Designing a minibinder for a TIGR02391 family protein

The target is a TIGR02391 family protein from Pseudomonadota.

Target sequence: MNLETNLPEDLWEAVRANYERGNFTGSILDAFYFLSELLRQKSGAEGDGASLVGQALGGAAPKIKLNRLQSESEWNVQKGVEQLLRGFYQAFRNPRSHEKISDTENDARILILFTGYLVRQIDKAKSQFSRHDFIRRVLDPDFVPNA

Starting binder sequence: SEEERRRLEARAHNLRFRIIFLGRAIREVIRDGAASPEEIREWERHLRGFKEELERVEERLRQ

Folding the sequences together gives this model.
Amino acid sequence: MNLETNLPEDLWEAVRANYERGNFTGSILDAFYFLSELLRQKSGAEGDGASLVGQALGGAAPKIKLNRLQSESEWNVQKGVEQLLRGFYQAFRNPRSHEKISDTENDARILILFTGYLVRQIDKAKSQFSRHDFIRRVLDPDFVPNA
Amino acid sequence: SEEERRRLEARAHNLRFRIIFLGRAIREVIRDGAASPEEIREWERHLRGFKEELERVEERLRQ
């Protein structure tokens, strides 16, 4: 499955440099950088990893609402995606941040495509965070993408 | 040099993320009617600046 035609365009732009030069582990980490910044943009949370996921999607009043949160089924989706994302960071981002892992192209393709699916779900969600504060962060000379 | 190349790659990485997420944020505030025309012009000027710098950094990396 071709990444360029099957990802959100800006996610492809975030991962392509490492992916095309064969740094597949780096391209996976770039997808996590993208997902983390998206969560921060949508929620105003400043954490990282699974803590960021909890700050953005968790609790009785989630900052990112994946749906209307009015039925048991809708709450199951919200809580299920939160748990899925926490596990996604723990299983795939954390090991690659702490240890040397050699990833195949196929493994990178799978993880990056799944990130693309998650990005689309989060992009559809209603945001309650002020975009002005996020813009100020991105314009700060000290800004560094963080996963 | 190798050190210079690493520095340029890190800067390009940083610039790509600034461009992506500033662009996203500008589109959202325009859609929501949440910013003045003056604010939008200022932010778009910054976005153009990042894009121009990225072009220069990428050109140097090709050398």

All structures and binding effects here are predictions from computer-built interfaces, and none has been measured.

What happens when the starting design, our first parent, receives F21K in its first helix?

Result: Predicted affinity falls sharply. The binder's Phe21 rests against the target's Phe34, Glu37, Leu38 and Phe134, whereas the lysine mutant cannot be placed reliably on the target. This patch is mostly nonpolar, so burying a charge there is probably costly, even with a glutamate nearby. The parent is kept.

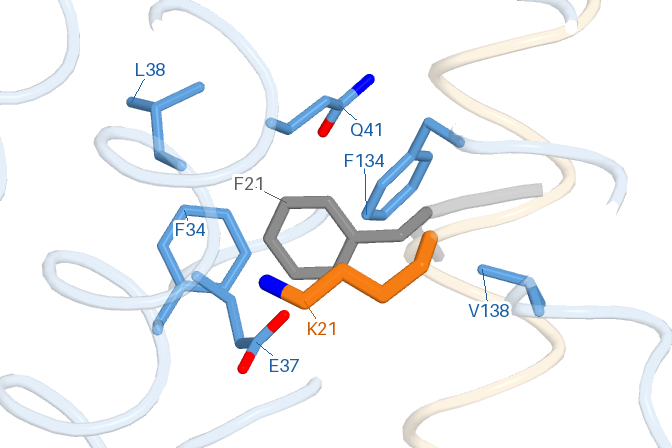
F21K is shown with the old side chain in gray, the new one in orange and target residues, including Phe34, Glu37, Leu38 and Phe134, in blue. The close-ups each come from a single predicted structure, whose polar contacts are dashed; a bond that most other predictions lack is treated as absent in the text.

How does a mutant with R18I in the first helix and H46L in the second compare?

Result: The pair is predicted to destabilize the complex. The binder's Arg18 hydrogen-bonds to the target backbone at Val138, Asp140 and Pro141. Isoleucine preserves the contact with target Val138 and Phe143, but its side chain cannot donate hydrogen bonds. The binder's Asn14 also loses its bond to the Phe143 backbone, while Leu46 meets target Leu139 as histidine did. The missing bonds are a plausible cause, though the edits are not separated, and neither is kept.

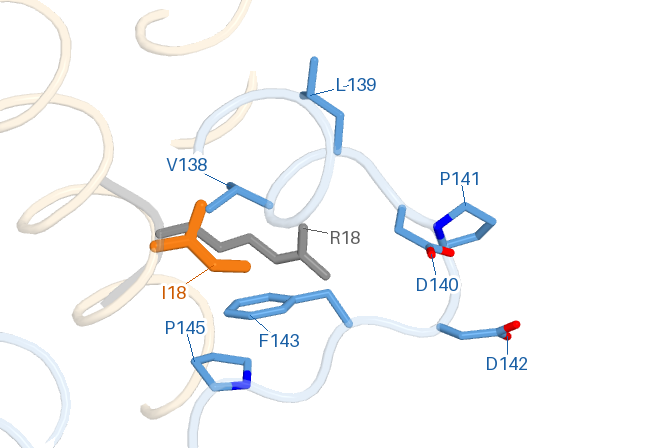
R18I is shown beside target Val138, Asp140, Pro141 and Phe143.

What does L22F do in the binder's first helix?

Result: The modelled interaction gets weaker. The binder's Leu22 lies against target Ile135 and Leu139, and phenylalanine touches both while also reaching Val138. The contacts alone do not explain the decline, although a rigid ring may fit this surface less comfortably than leucine. Leu22 stays.

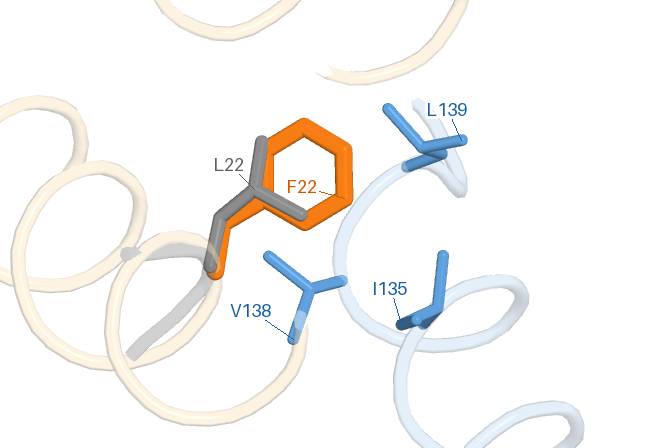
L22F is shown with target Ile135, Val138 and Leu139.

How do E9D and F21R fare together?

Result: They bring a large predicted loss. In the parent, the binder's Glu9 forms a salt bridge with the target's Arg21, and the binder's Phe21 covers the patch around target Phe34 and Phe134. The mutant has no dependable bound structure, so new contacts cannot be read. The shorter Asp9 may contribute, but the resemblance to F21K suggests that a positive charge is unwelcome at binder position 21. Both edits are dropped.

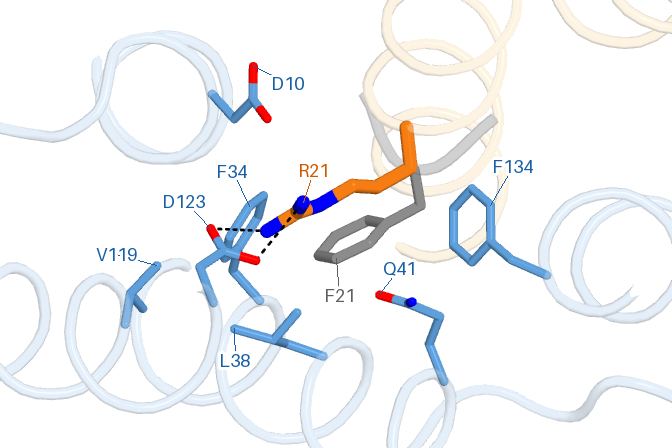
F21R is shown among target residues including Phe34, Leu38, Asp123 and Phe134.

What if L22F is combined with A34F, in the loop between the binder's helices?

Result: This mutant is expected to reduce affinity. Phe22 again adds target Val138 to its neighbors Ile135 and Leu139. The binder's Ala34 only grazes target His132, whereas Phe34 in its place hydrogen-bonds to that residue through the backbone. Further bonds appear from binder Arg18 to target Phe143 and from binder Phe21 to target Gln41, each involving backbone atoms. These additions do not account for the outcome, which resembles that of L22F alone. The parent remains.

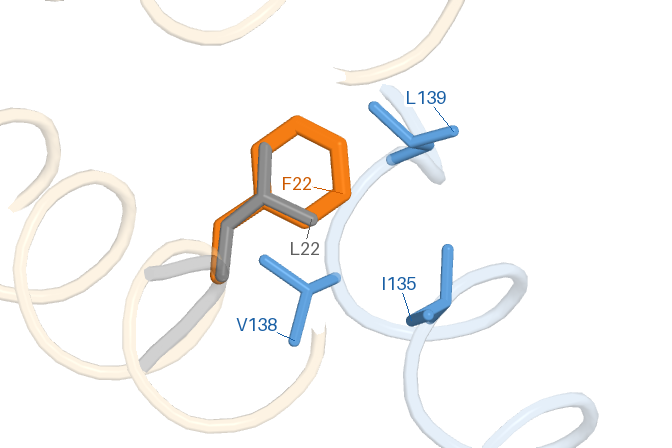
The L22F edit of this mutant is shown near target Ile135, Val138 and Leu139.

What follows from D32A, late in the first helix, together with H46M?

Result: Predicted affinity is essentially unchanged. Alanine gives up the salt bridge between binder Asp32 and target Arg131 and finds no lasting partner, while Met46 maintains the contact with target Leu139. The bridge may be worth little, as is common for exposed ion pairs, or the edits may offset each other. Neither is carried forward.

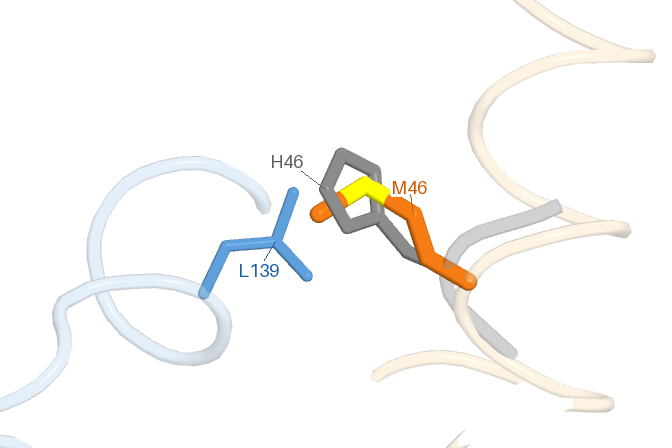
H46M is shown next to target Leu139.

What is the effect of H46Q on its own?

Result: The edit is predicted to stabilize the complex. The binder's His46 and its replacement both lean on target Leu139, so the contacts offer no clear explanation. Glutamine favors helices and can lay its methylene groups against a leucine while leaving its amide in water, which might help here. This mutant becomes the parent.

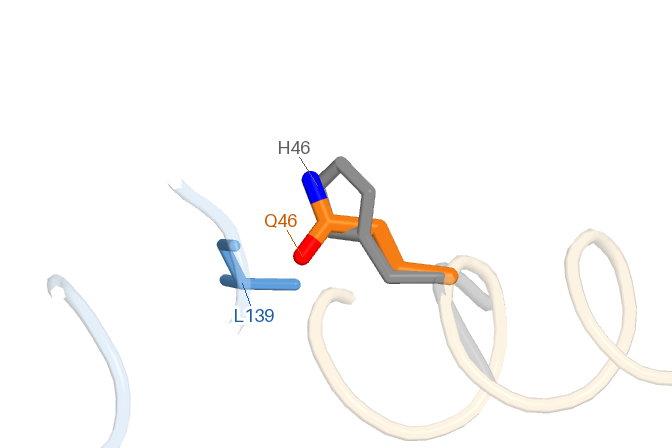
H46Q is shown alongside target Leu139.

How does the new parent respond to F21N and the loop edit A34V?

Result: The modelled interaction becomes much weaker. Unlike Phe21, the binder's Asn21 misses target Phe34 and Leu38, touching Glu37, Phe134 and Val138. Binder Arg24 moves against target Leu38 and Gln41 and loses its salt bridge with Asp123. Val34 in the binder, like alanine, hardly reaches target His132. A short polar residue probably covers the nonpolar patch poorly, although the valine's share is unknown. Both edits are discarded.

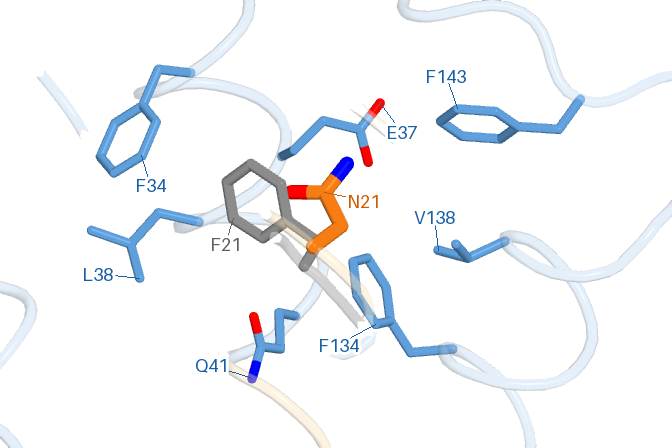
F21N is shown with target residues including Phe34, Glu37, Leu38, Phe134 and Val138.

What does R24Y do in the binder's first helix?

Result: Predicted affinity drops steeply. The parent's Arg24 forms salt bridges with target Asp10 and Asp123 and a hydrogen bond with Gln41. Tyrosine lies against Leu38 and Gln41 and hydrogen-bonds to Asp123, while binder Phe21 loses touch with target Leu38. A neutral ring cannot balance the aspartates' charge, which likely explains why its new contacts fall short. Arg24 is retained.

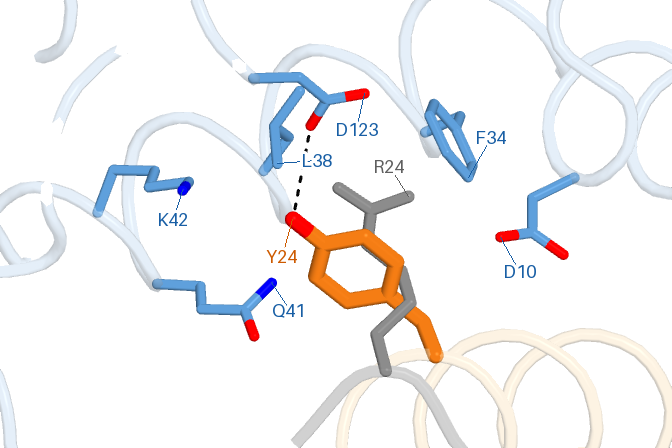
R24Y is shown with target residues including Asp10, Leu38, Gln41 and Asp123.

What comes of pairing R16W with L22E?

Result: The pair is predicted to destabilize the complex severely. The parent's Arg16 only brushes target Glu13 and Ala17, while its Leu22 sits against Ile135 and Leu139. No trustworthy bound arrangement emerges for the mutant. Placing a carboxylate on those nonpolar side chains is a likely problem, but the bulky tryptophan could also interfere. The parent is unchanged.

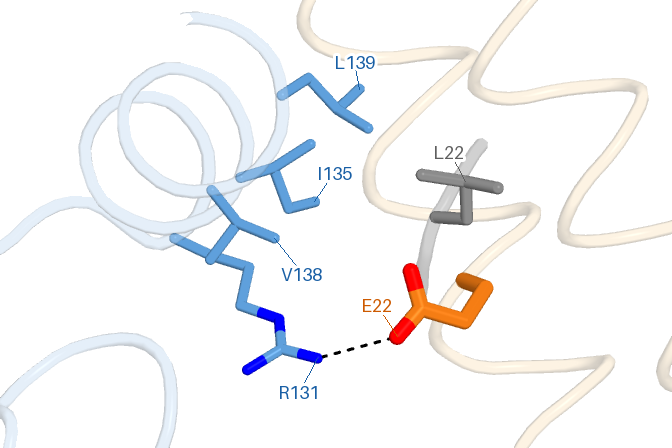
L22E is shown near target Arg131, Ile135, Val138 and Leu139.

How does the binder fare with E9K and F17K, both in its first helix?

Result: A large loss in affinity is predicted. Lys9 has no steady partner, whereas Glu9 paired with the target's Arg21. The binder's Phe17 nestles among target Ala14, Tyr33, Phe34 and Pro145, of which Lys17 keeps only Tyr33 and Pro145. Nearby, binder His13 loses its packing against Tyr33 and Pro145. The charge reversal and the missing aromatic ring could each matter, and neither edit is kept.

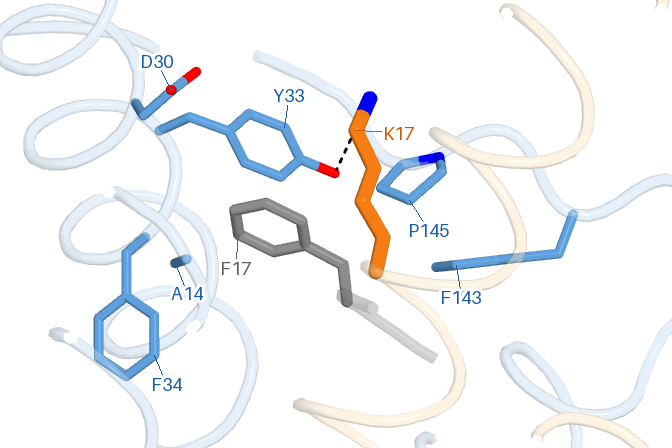
F17K is shown with target residues including Ala14, Tyr33, Phe34 and Pro145.

What happens with F21M and A25T, one helical turn apart?

Result: Together they are expected to enhance affinity. The binder's Met21 keeps phenylalanine's contacts with target Phe34, Glu37 and Phe134, though not Leu38. Thr25 touches target Ile135 as alanine did, reaches Arg131 and hydrogen-bonds to Gln41. Binder Glu28 also gains a bond to Gln41, while coming near the like-charged Asp123. Methionine plausibly preserves the nonpolar cover while threonine adds a polar link, but neither can be credited alone. Both pass into the new parent.

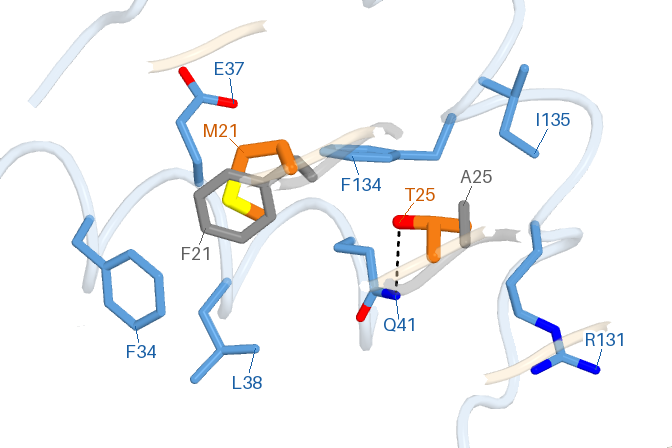
F21M and A25T are shown with target residues including Phe34, Gln41, Arg131, Phe134 and Ile135.

How do the adjacent edits R27K and E28Y compare with this parent?

Result: Predicted affinity falls. The binder's Arg27 forms a salt bridge with target Asp10, which the shorter lysine does not sustain. Binder Glu28 bonds to Gln41 and pairs with Lys42 and Arg131 on the target. Tyrosine instead rests against Gln41 and Arg131 and hydrogen-bonds to Asp123. The lost ion pairs may outweigh any relief of repulsion from Asp123, though the edits' shares are unresolved. Neither is adopted.

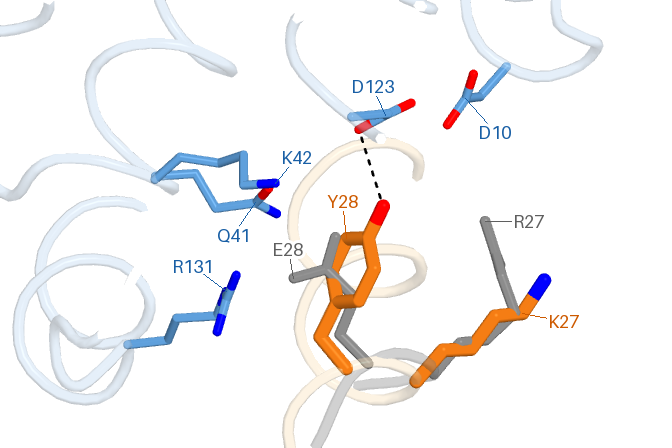
E28Y and R27K are shown with target Asp10, Gln41, Lys42, Asp123 and Arg131.

What changes with T25D?

Result: The modelled interaction weakens greatly. Like threonine, the binder's Asp25 bonds to target Gln41 and touches Ile135, and it adds a salt bridge with Arg131. However, binder Asp32 loses its own bridge to Arg131, Glu28 its bond to Gln41, and Met21 its contact with Phe134. A charge beside target Ile135 may be costly to bury and may disturb these neighbors, so a new salt bridge need not help. Thr25 stays.

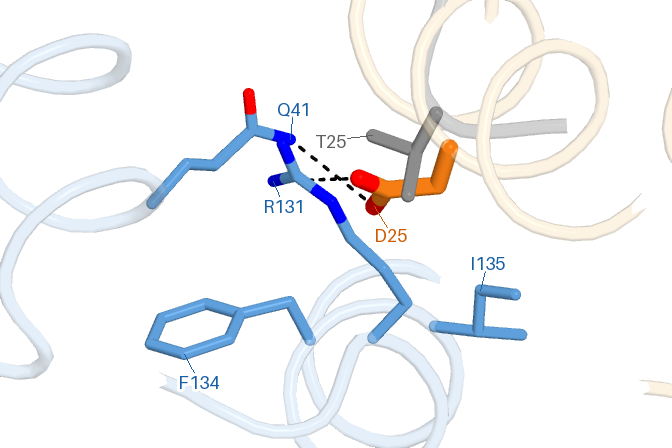
T25D is shown with target Gln41, Arg131, Phe134 and Ile135.

What does the single edit R18S do?

Result: It gives a predicted loss. The binder's Arg18 bonds to the target backbone at Val138, Asp140 and Pro141 and lies against Val138 and Phe143, whereas serine scarcely reaches Val138. The hydrogen bonds from binder His13 to target Asp30 and from binder Asn14 to target Phe143 also disappear. In line with the R18I mutant, holding this target loop seems to require both length and hydrogen-bond donors. Arg18 is kept.

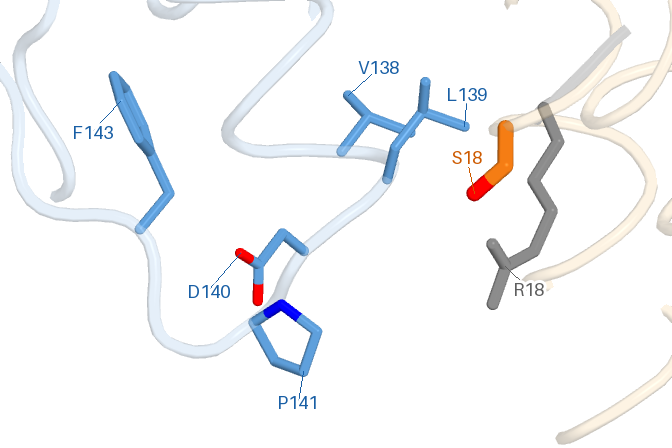
R18S is shown beside target residues including Val138, Asp140, Pro141 and Phe143.

How does W43L, in the binder's second helix, affect the complex?

Result: The edit is expected to reduce affinity substantially. The binder's Trp43 spans target His132 and Ile135, while leucine reaches only Ile135. Binder Leu22 also loses contact with Ile135, and Glu28 loses its bond to Gln41. The broad indole ring probably both covers the target and supports neighboring binder side chains. The parent stands.

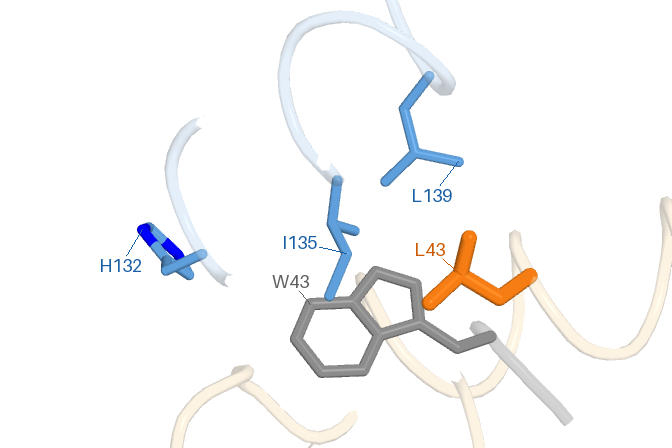
W43L is shown with target His132, Ile135 and Leu139.

The best design overall carries F21M, A25T and H46Q. Its predicted affinity is far above that of the starting design, and its interface is modelled with confidence.

Final binder sequence: SEEERRRLEARAHNLRFRIIMLGRTIREVIRDGAASPEEIREWERQLRGFKEELERVEERLRQ

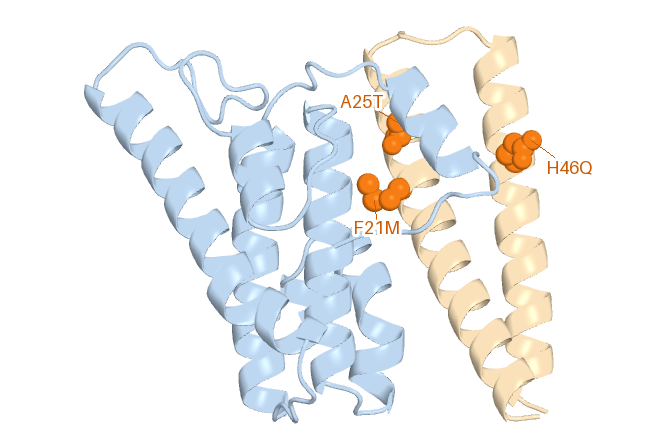
The whole final complex is shown with the target in pale blue, the binder in pale orange and the side chains that differ from the start as orange spheres.

The predictions favor a nonpolar center on the binder's first helix. Phe17, Ile20 and a sizeable nonpolar residue at 21, methionine or phenylalanine, cover the surface around target Phe34. Leu22 and, from the second helix, the large aromatic Trp43 meet target Ile135. Position 25 suits a small uncharged residue, with threonine favored in combination with Met21, and glutamine is preferred to histidine at 46 beside target Leu139.

Around that center, the predictions favor long, well-matched polar side chains: binder Arg18 for the target backbone at Val138, Asp140 and Pro141, and Arg24 for target Asp10 and Asp123. Binder Arg27 and Glu28, tested only together, supply further ion pairs. The changes to avoid are a charge at binder position 21 or 25, phenylalanine at 22, and the loss of Arg18, Arg24 or Trp43. Paired edits also caution against charges at 17 and 22 and a short polar residue at 21.